# Nanobody variants against an HTH rpiR-type domain-containing protein

Target, HTH rpiR-type domain-containing protein: MFLKNLKQHYDRLSVNEQEVIDYLMRQKEIESLTLKTISNELFISSSTVIRACKKLGYQTYNELRYDLRLSKELKKIKPS

Starting nanobody, numbered sequentially along the chain: EVQLVESGGGLVQAGGSLRLSCVASGIDISENSLAWYRQPPGNERDWVATIIMDVLLYADSVKGRFTVSRDNAKNTLYLQMNSLEPEDTATYYCWDFGGRIWGQGTLVTVSS

Here is the predicted structure of the unmutated complex.
């Protein structure tokens, strides 16, 4: 689900929105990451995080986080 | 200090091929996510391709013609461009997501 949404919608993301997605994909654990922690870590507004989620087809950050976590657990996204 | 230096651009006939290089310093490209963007003359930068971990993403306009690869020993990201068309004419930039840094660009001109 996550990889399909990513491949289908990635070209709609701005550079900053792509950075949000890259950050989340590279994290080992994302369950503790909130909009605030992401915004602070990347120096990116919470609005940008929300827009990235919506452009990928999620209504909320929590929906994206859930789907991404499942993709990581199924080893469809390998850490480098 | 993170630096990205693109090279390999030039003038090429339509249907031809070029391989662009992005040599990185100050980061390890095997552990970083990188992208190629291009800026056609008089236009905004457009996304071309991204490598995140082992996931490769391509813009629809370049799928099947362009291939991203990396050589970790040389700390270099490549963009192999085949079947070039005049609309591929642009300055091509390498982008490092972690460092939030652009290279200076390399010009590709495709003549008809």
């Amino acid at each position: 689900m996550f990889l399909k949404n990513l491949k289908q919608h990635y070209d709609r993301l701005s550079v900053n929105e792509q950075e949000v997605i890259d950050y989340l994909m590279r994290q080992k654990e994302i369950e503790s990451l909130t909009l605030k922690t992401i915004s602070n870590e990347l120096f990116i507004s919470s609005s940008t995080v929300i827009r990235a989620c919506k452009k990928l087809g999620y209504q909320t950050y929590n929906e994206l986080r859930y789907d991404l976590r499942l993709s990581k657990e199924l080893k469809k996204i390998k850490p480098s | 200090e993170v630096q990205l230096v693109e090279s390999g651009g030039g003038l090429v006939q339509a249907g031809g091929s070029l391989r662009l290089s992005c040599v990185a310093s100050g980061i390890d490209i095997s552990e970083n996510s990188l992208a190629w963007y291009r800026q056609p003359p008089g236009n905004e930068r457009d996304w071309v391709a991204t490598i995140i971990m082992d996931v490769l993403l391509y813009a629809d306009s370049v799928k099947g013609r362009f291939t991203v690869s990396r050589d970790n020993a040389k700390n270099t990201l490549y963009l192999q461009m085949n079947s070039l068309e005049p609309e591929d004419t642009a300055t091509y930039y390498c982008w490092d997501f972690g460092g939030r840094i652009w290279g200076q660009g390399t010009l590709v001109t495709v003549s008809s």

All structures and outcomes here are predictions, and none comes from a measurement.

## S30→F/S33→D

What happens when two serines in the binder's CDR1 become phenylalanine and aspartate?

Result: The variant ranks far lower than the starting nanobody, which remains the working design. Binder S30 only grazes target S80, while S33 hydrogen bonds to target D22. The variant has no reliable predicted pose, possibly because the new aspartate repels D22.

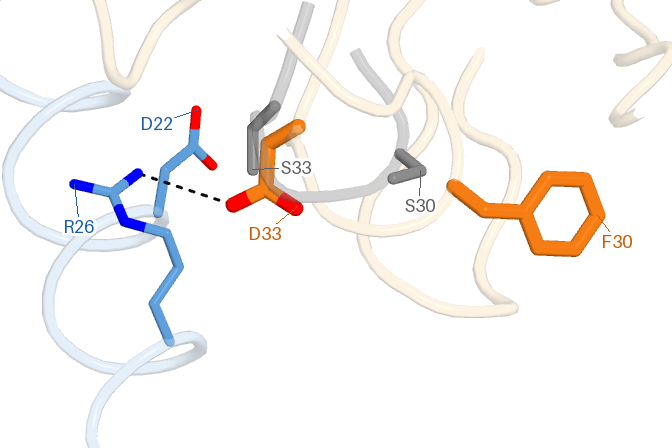
S33→D and S30→F with target D22 and R26, showing old side chains in gray, new ones in orange and target residues in blue. Throughout, dashed lines are the polar contacts of just the one model drawn; the text follows the consensus of the predictions, so the two can differ.

## E31→D/M53→E

How does a shorter acid in CDR1 fare alongside a new acid in CDR2?

Result: Predicted affinity is lower. Binder M53 lies against target R26, I77, K78 and P79, and glutamate trades that packing for a salt bridge with target K75. Position 31 stays marginal, while binder T50 loses its hydrogen bond to target Y10. One ion pair seems a poor substitute for the methionine's broad contact.

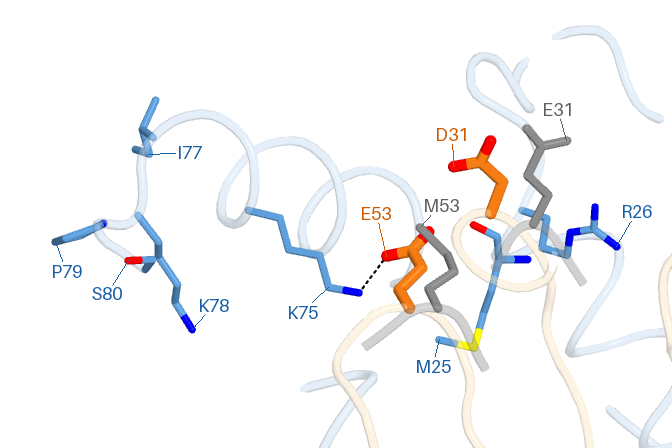
M53→E and E31→D with target R26, K75, I77, K78 and P79.

## I52→V/F97→K

What if CDR2 takes a smaller branched residue and CDR3 a lysine?

Result: The modelled interaction gets weaker. Binder V52 keeps the isoleucine's contacts with target Y10 and M25 but exchanges D22 for L6. Where binder F97 covers target Q18, E19 and D22, lysine reaches only D22, forming a salt bridge. The pose shifts and framework residues Y37 and W47 lose contacts, which may outweigh the new attraction.

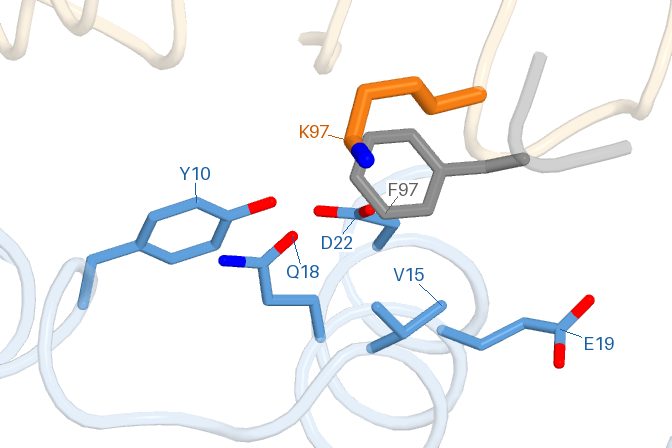
F97→K with target Q18, E19 and D22.

## E31→Y/S33→K

How does CDR1 respond to a tyrosine and a lysine?

Result: This pair ranks far lower. Binder E31 hardly reaches target R26 and S80, whereas S33 bonds to target D22. Lysine could in principle pair with that acid, yet the complex cannot be placed with confidence, so size may matter here as well as charge.

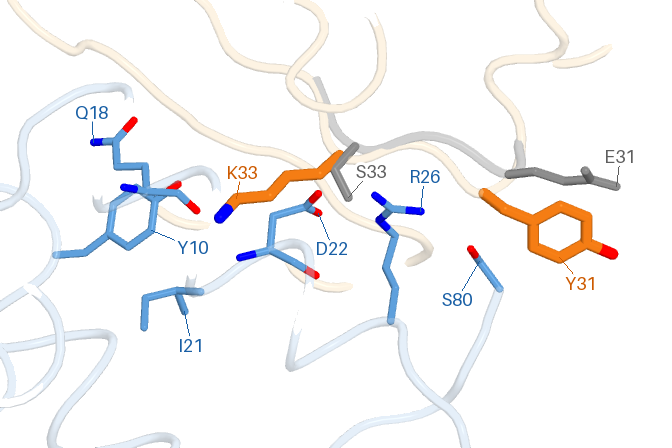
E31→Y and S33→K laid onto the working design's pose, with target D22, R26 and S80.

## I52→P/D54→N

What do proline and asparagine do in CDR2?

Result: Predicted affinity is much lower, and no dependable pose emerges. In the working design, I52 rests on target Y10, D22 and M25, and D54 on target K78. Proline restricts the backbone and could distort the loop, though its effect is not separated from the asparagine's.

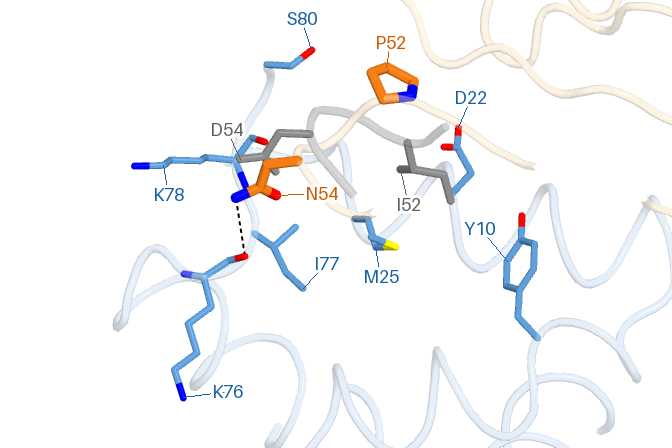
I52→P and D54→N with target Y10, D22, M25 and K78.

## S30→E/S33→F

What if the two CDR1 serines become glutamate and phenylalanine?

Result: The variant ranks far lower, with its placement uncertain. Binder S30 has almost no contact to lose, but phenylalanine at 33 cannot make the serine's hydrogen bond to target D22. Its ring may also crowd that helix.

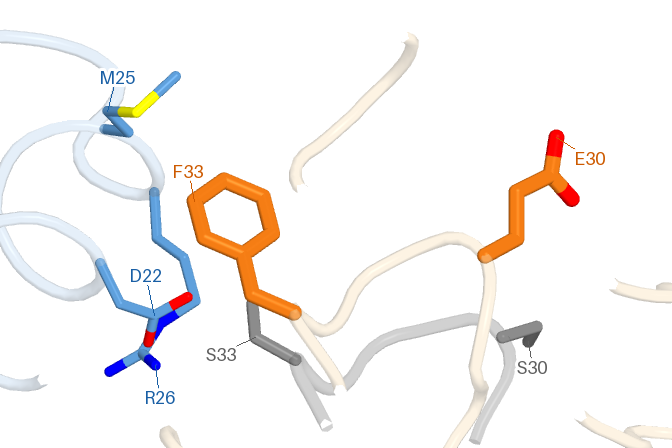
S33→F and S30→E with target D22, M25 and R26.

## D54→E/G98→R

How does a longer acid in CDR2 combine with an arginine in CDR3?

Result: The ranking is about the same, and the working design stays. Binder E54 gives up the aspartate's contact with target K78. Binder G98 has no steady partner, while arginine packs against target R26, where like charges may cancel the benefit. Framework W102 also loses target V15.

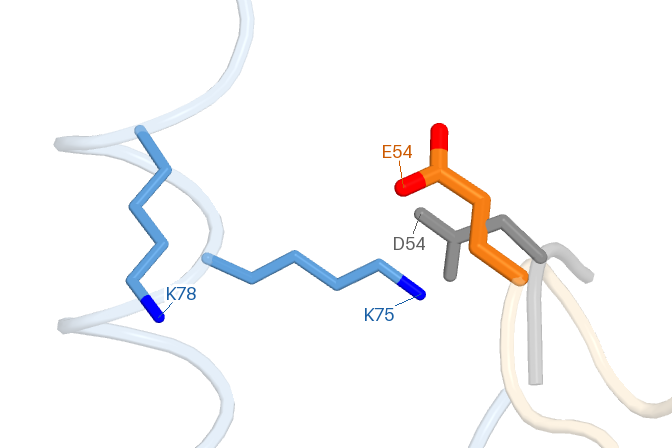
D54→E with target K75 and K78.

## T50→M/D54→W

What follows from two larger, more hydrophobic residues in CDR2?

Result: The modelled interaction gets much weaker, leaving no trustworthy pose. Binder T50 both touches and hydrogen bonds to target Y10, and methionine lacks the hydroxyl for that bond. Tryptophan adds bulk where D54 meets target K78. Either replacement could be responsible.

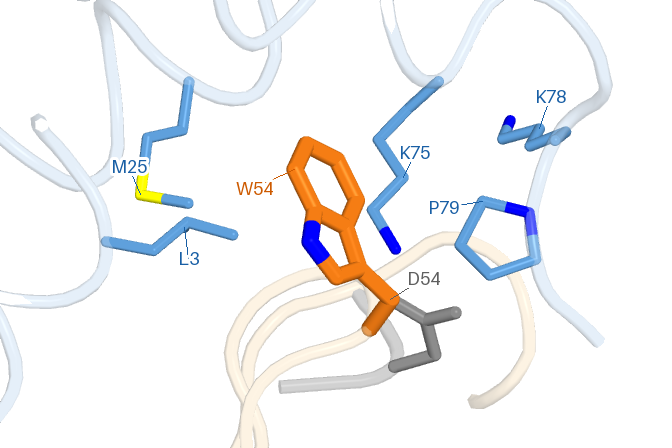
D54→W with target K75, K78 and P79.

## F97→L/G98→I

What is the effect of neighbouring aliphatic residues in CDR3?

Result: Predicted affinity is essentially unchanged, so the pair is not adopted. Of the phenylalanine's partners, target Q18, E19 and D22, leucine keeps only D22, while I98 adds packing on target R26. Binder T50 loses its bond to target Y10 and W102 its contact with target V15, so gains and losses may balance.

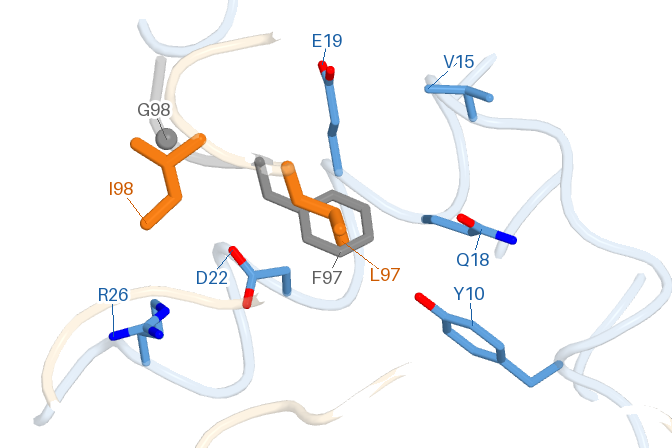
F97→L and G98→I with target Q18, E19, D22 and R26.

## S33→H/M53→Q

How do histidine in CDR1 and glutamine in CDR2 fare?

Result: They rank lower. Binder H33 preserves the hydrogen bond to target D22 and packs against D22 and R26. Binder Q53 keeps target I77 and K78, bonding to the latter's backbone, but drops R26 and P79. The cost may lie farther away, as binder W95 and W102 leave target V15 and R100 stops packing on target E19.

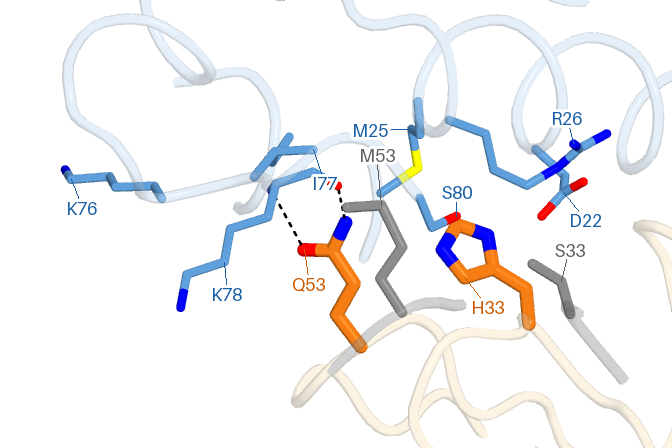
M53→Q and S33→H with target D22, R26, I77 and K78.

## N32→H/F97→L

What happens when the CDR3 leucine comes with a histidine in CDR1?

Result: Predicted affinity is higher, and this becomes the working design. Binder L97 holds target Q18 and D22 but not the phenylalanine's third partner, E19, and W102 loses target V15. Position 32 has no steady target contact before or after. The contacts do not explain the gain, and neither replacement can be credited alone.

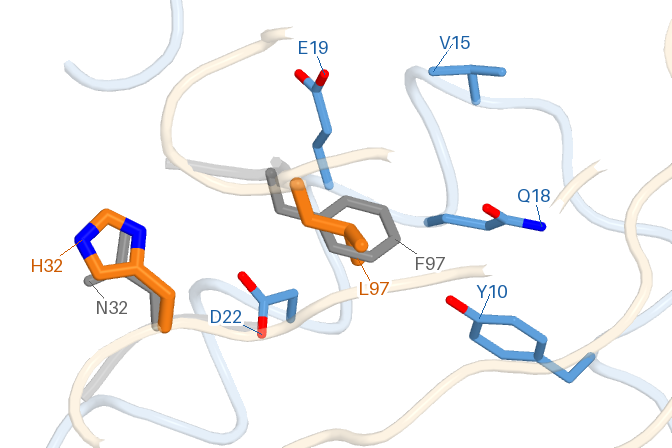
F97→L and N32→H with target Q18, E19 and D22.

## L57→Y/R100→K

What if CDR2 gains an aromatic ring and a CDR3 arginine becomes lysine?

Result: The variant ranks far lower and finds no convincing pose. Binder L57 sits against target L6, K7 and Y10, where tyrosine may be too large. Binder R100 forms a salt bridge with target E19 and bonds to the backbone of target L42, a double role that lysine may not fill.

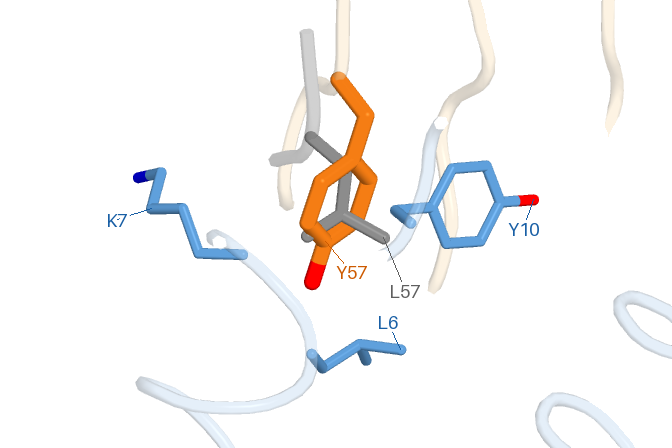
L57→Y with target L6, K7 and Y10.

## M53→A/R100→K

How does the same lysine fare with an alanine in CDR2?

Result: Predicted affinity is much lower. Binder K100 keeps the salt bridge to target E19 but loses the backbone bond to target L42, suggesting that charge alone is insufficient. Position 53 switches from target R26 to M25, and binder T50 loses its bond to target Y10, so the lysine may be only part of the cause.

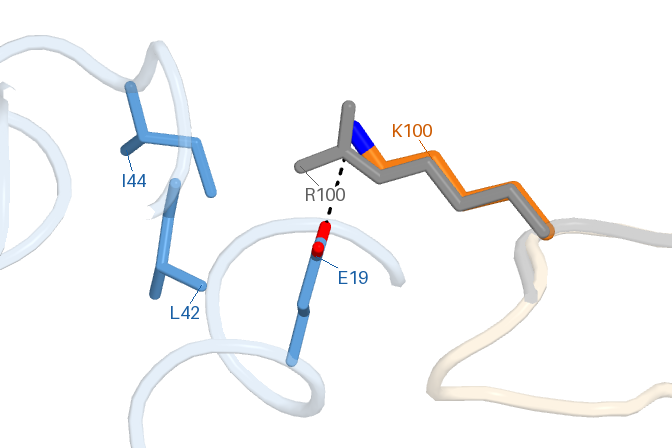
R100→K with target E19, L42 and I44.

## V55→I/G98→R

What does an extra carbon in CDR2 do together with arginine at CDR3 position 98?

Result: The modelled interaction gets stronger, and both replacements join the working design. Binder V55 touches target L3 and M25, whereas isoleucine keeps only L3. Position 98 goes from brushing target D22 to brushing E19. Framework D60 is no longer near target D11, which may ease repulsion, but two other contacts disappear and the gain has no clear explanation.

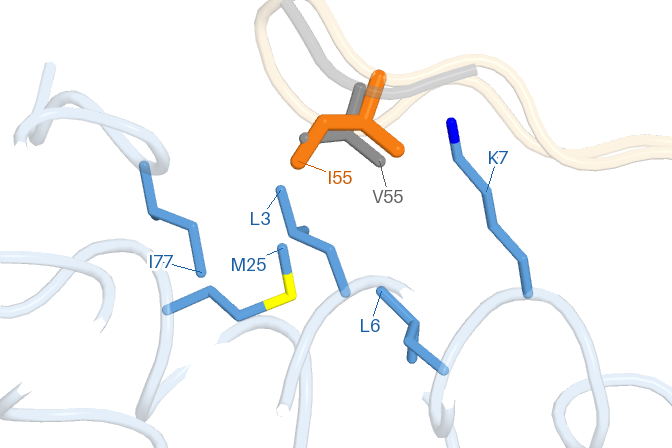
V55→I with target L3, L6 and M25.

## L57→I/W95→I

What comes of placing isoleucine in both CDR2 and CDR3?

Result: The variant ranks higher and becomes the working design. Binder I57 retains the leucine's partners, target L6, K7 and Y10, while I95 nearly abandons the tryptophan's contact with target V15. Binder E31, Y37 and I52 gain contacts with target R26, Q18 and D22 respectively, although Y37 leaves target V15 and I55 leaves target L3. The binder may settle better along the helix carrying Q18 and D22.

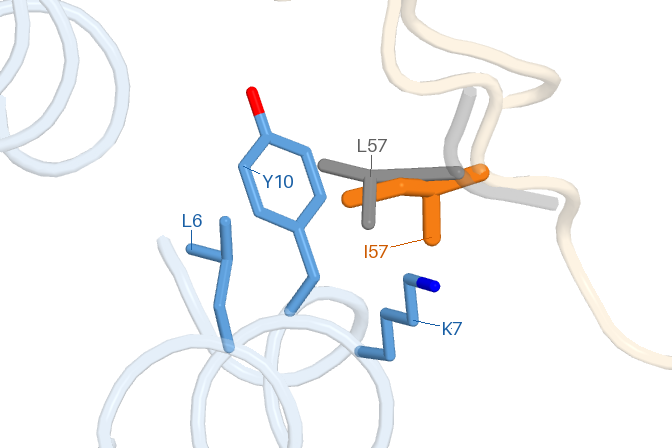
L57→I with target L6, K7 and Y10.

## T50→L/R100→N

How do leucine in CDR2 and asparagine in CDR3 affect the design?

Result: Predicted affinity is far lower, with no reliable pose. Leucine cannot reproduce the hydrogen bond from binder T50 to target Y10. Binder R100 now reaches target N16, E19, L42 and I44, and a short, neutral asparagine forfeits the salt bridge and probably much of that reach.

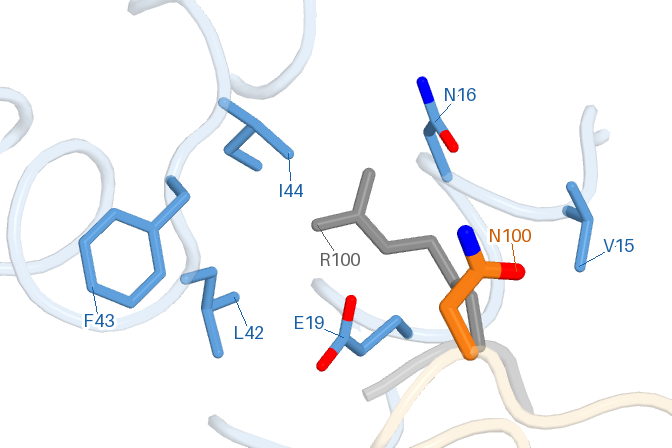
R100→N laid onto the working design's pose, with target N16, E19, L42 and I44.

## I57→N/R100→K

What if CDR2 position 57 turns polar while CDR3 takes the lysine?

Result: This combination ranks far lower, and its binding geometry is unresolved. Asparagine likely suits target L6, K7 and Y10 less well than the hydrophobic isoleucine does. Lysine lacks the branched tip that lets arginine bond to several partners at once, so both replacements may contribute.

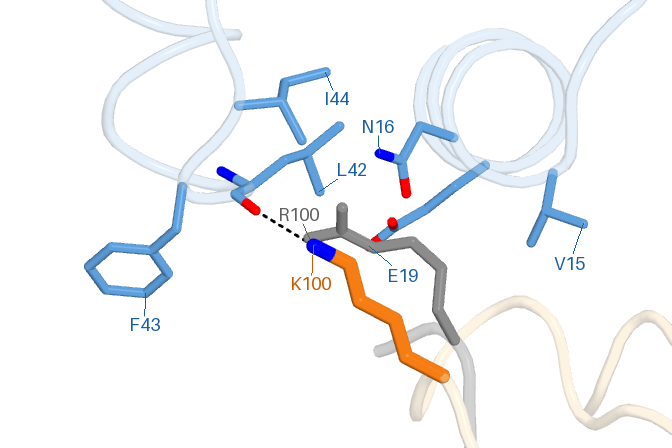
R100→K with target N16, E19, L42 and I44.

## M53→P/I57→V

How does CDR2 respond to proline and valine?

Result: The modelled interaction gets much weaker, without a credible pose. Binder M53 spans target M25, R26, I77 and K78, and proline would shorten that reach and might bend the loop. Valine also removes a carbon from the side chain facing target L6, K7 and Y10.

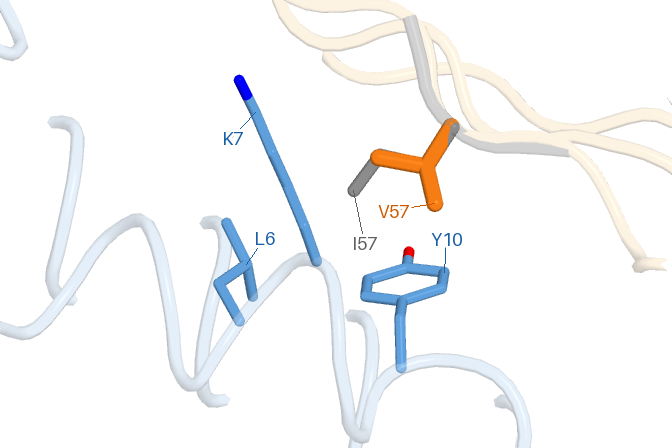
I57→V laid onto the working design's pose, with target L6, K7 and Y10.

## G99→S/R100→H

What do serine and histidine do side by side in CDR3?

Result: Predicted affinity is lower, and the working design stays. Binder S99 loses the glycine's backbone hydrogen bond to target E19. Binder H100 still touches target N16 and E19 and bonds to E19, but lacks the arginine's salt bridge, its bonds to target N16 and L42, and its contact with I44. This thinner network plausibly explains the drop.

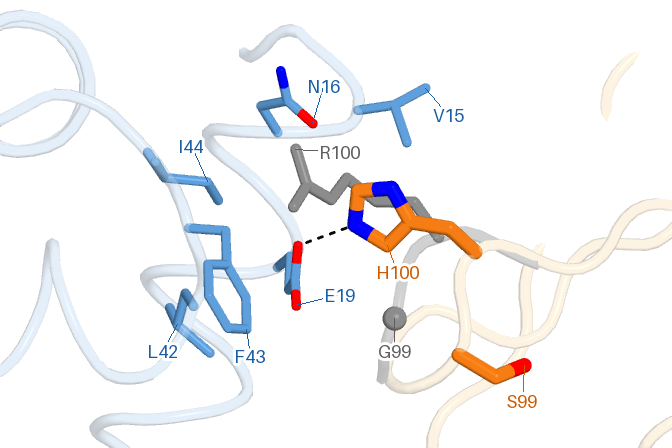
R100→H and G99→S with target N16, E19, L42 and I44.

## The final design and what the target wants

The best design carries N32→H/V55→I/L57→I/W95→I/F97→L/G98→R. It ranks far higher than the start, and its interface is predicted with confidence.

Final sequence: EVQLVESGGGLVQAGGSLRLSCVASGIDISEHSLAWYRQPPGNERDWVATIIMDILIYADSVKGRFTVSRDNAKNTLYLQMNSLEPEDTATYYCIDLRGRIWGQGTLVTVSS

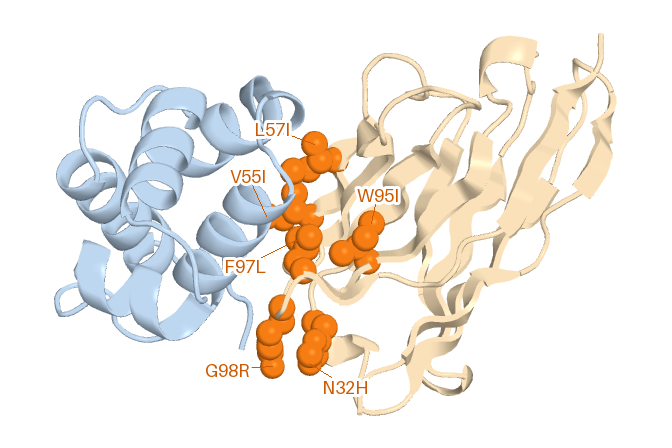
The final complex, with the target in pale blue, the binder in pale orange and side chains that differ from the start as orange spheres.

The predictions favor a binder that meets target E19 and D22 with well-placed polar groups. Arginine at binder position 100 pairs with E19 while bonding to target N16 and the L42 backbone, and glycine at 99 adds a backbone bond to E19. A small serine at 33 bonds to target D22 and R26. Nearby, the binder's T50 bonds to target Y10 and its Y37 to target Q18.

Around these bonds, the predictions favor hydrophobic side chains of moderate size: isoleucine at 57 against target L6, K7 and Y10, isoleucine at 52 and methionine at 53 around target M25, and leucine at 97 against target Q18 and D22. Framework W47 covers target Y10 and D11, and W102 covers target V15. Large aromatic residues appear dispensable at binder positions 95 and 97.

The predictions argue against replacing binder S33, T50, M53 or R100, even with lysine for the arginine. They also disfavor proline at 52 or 53 and tyrosine or asparagine at 57, and a new salt bridge does not pay in the variants where packing is lost with it. Because every variant carries two replacements, these preferences for single positions remain inferences.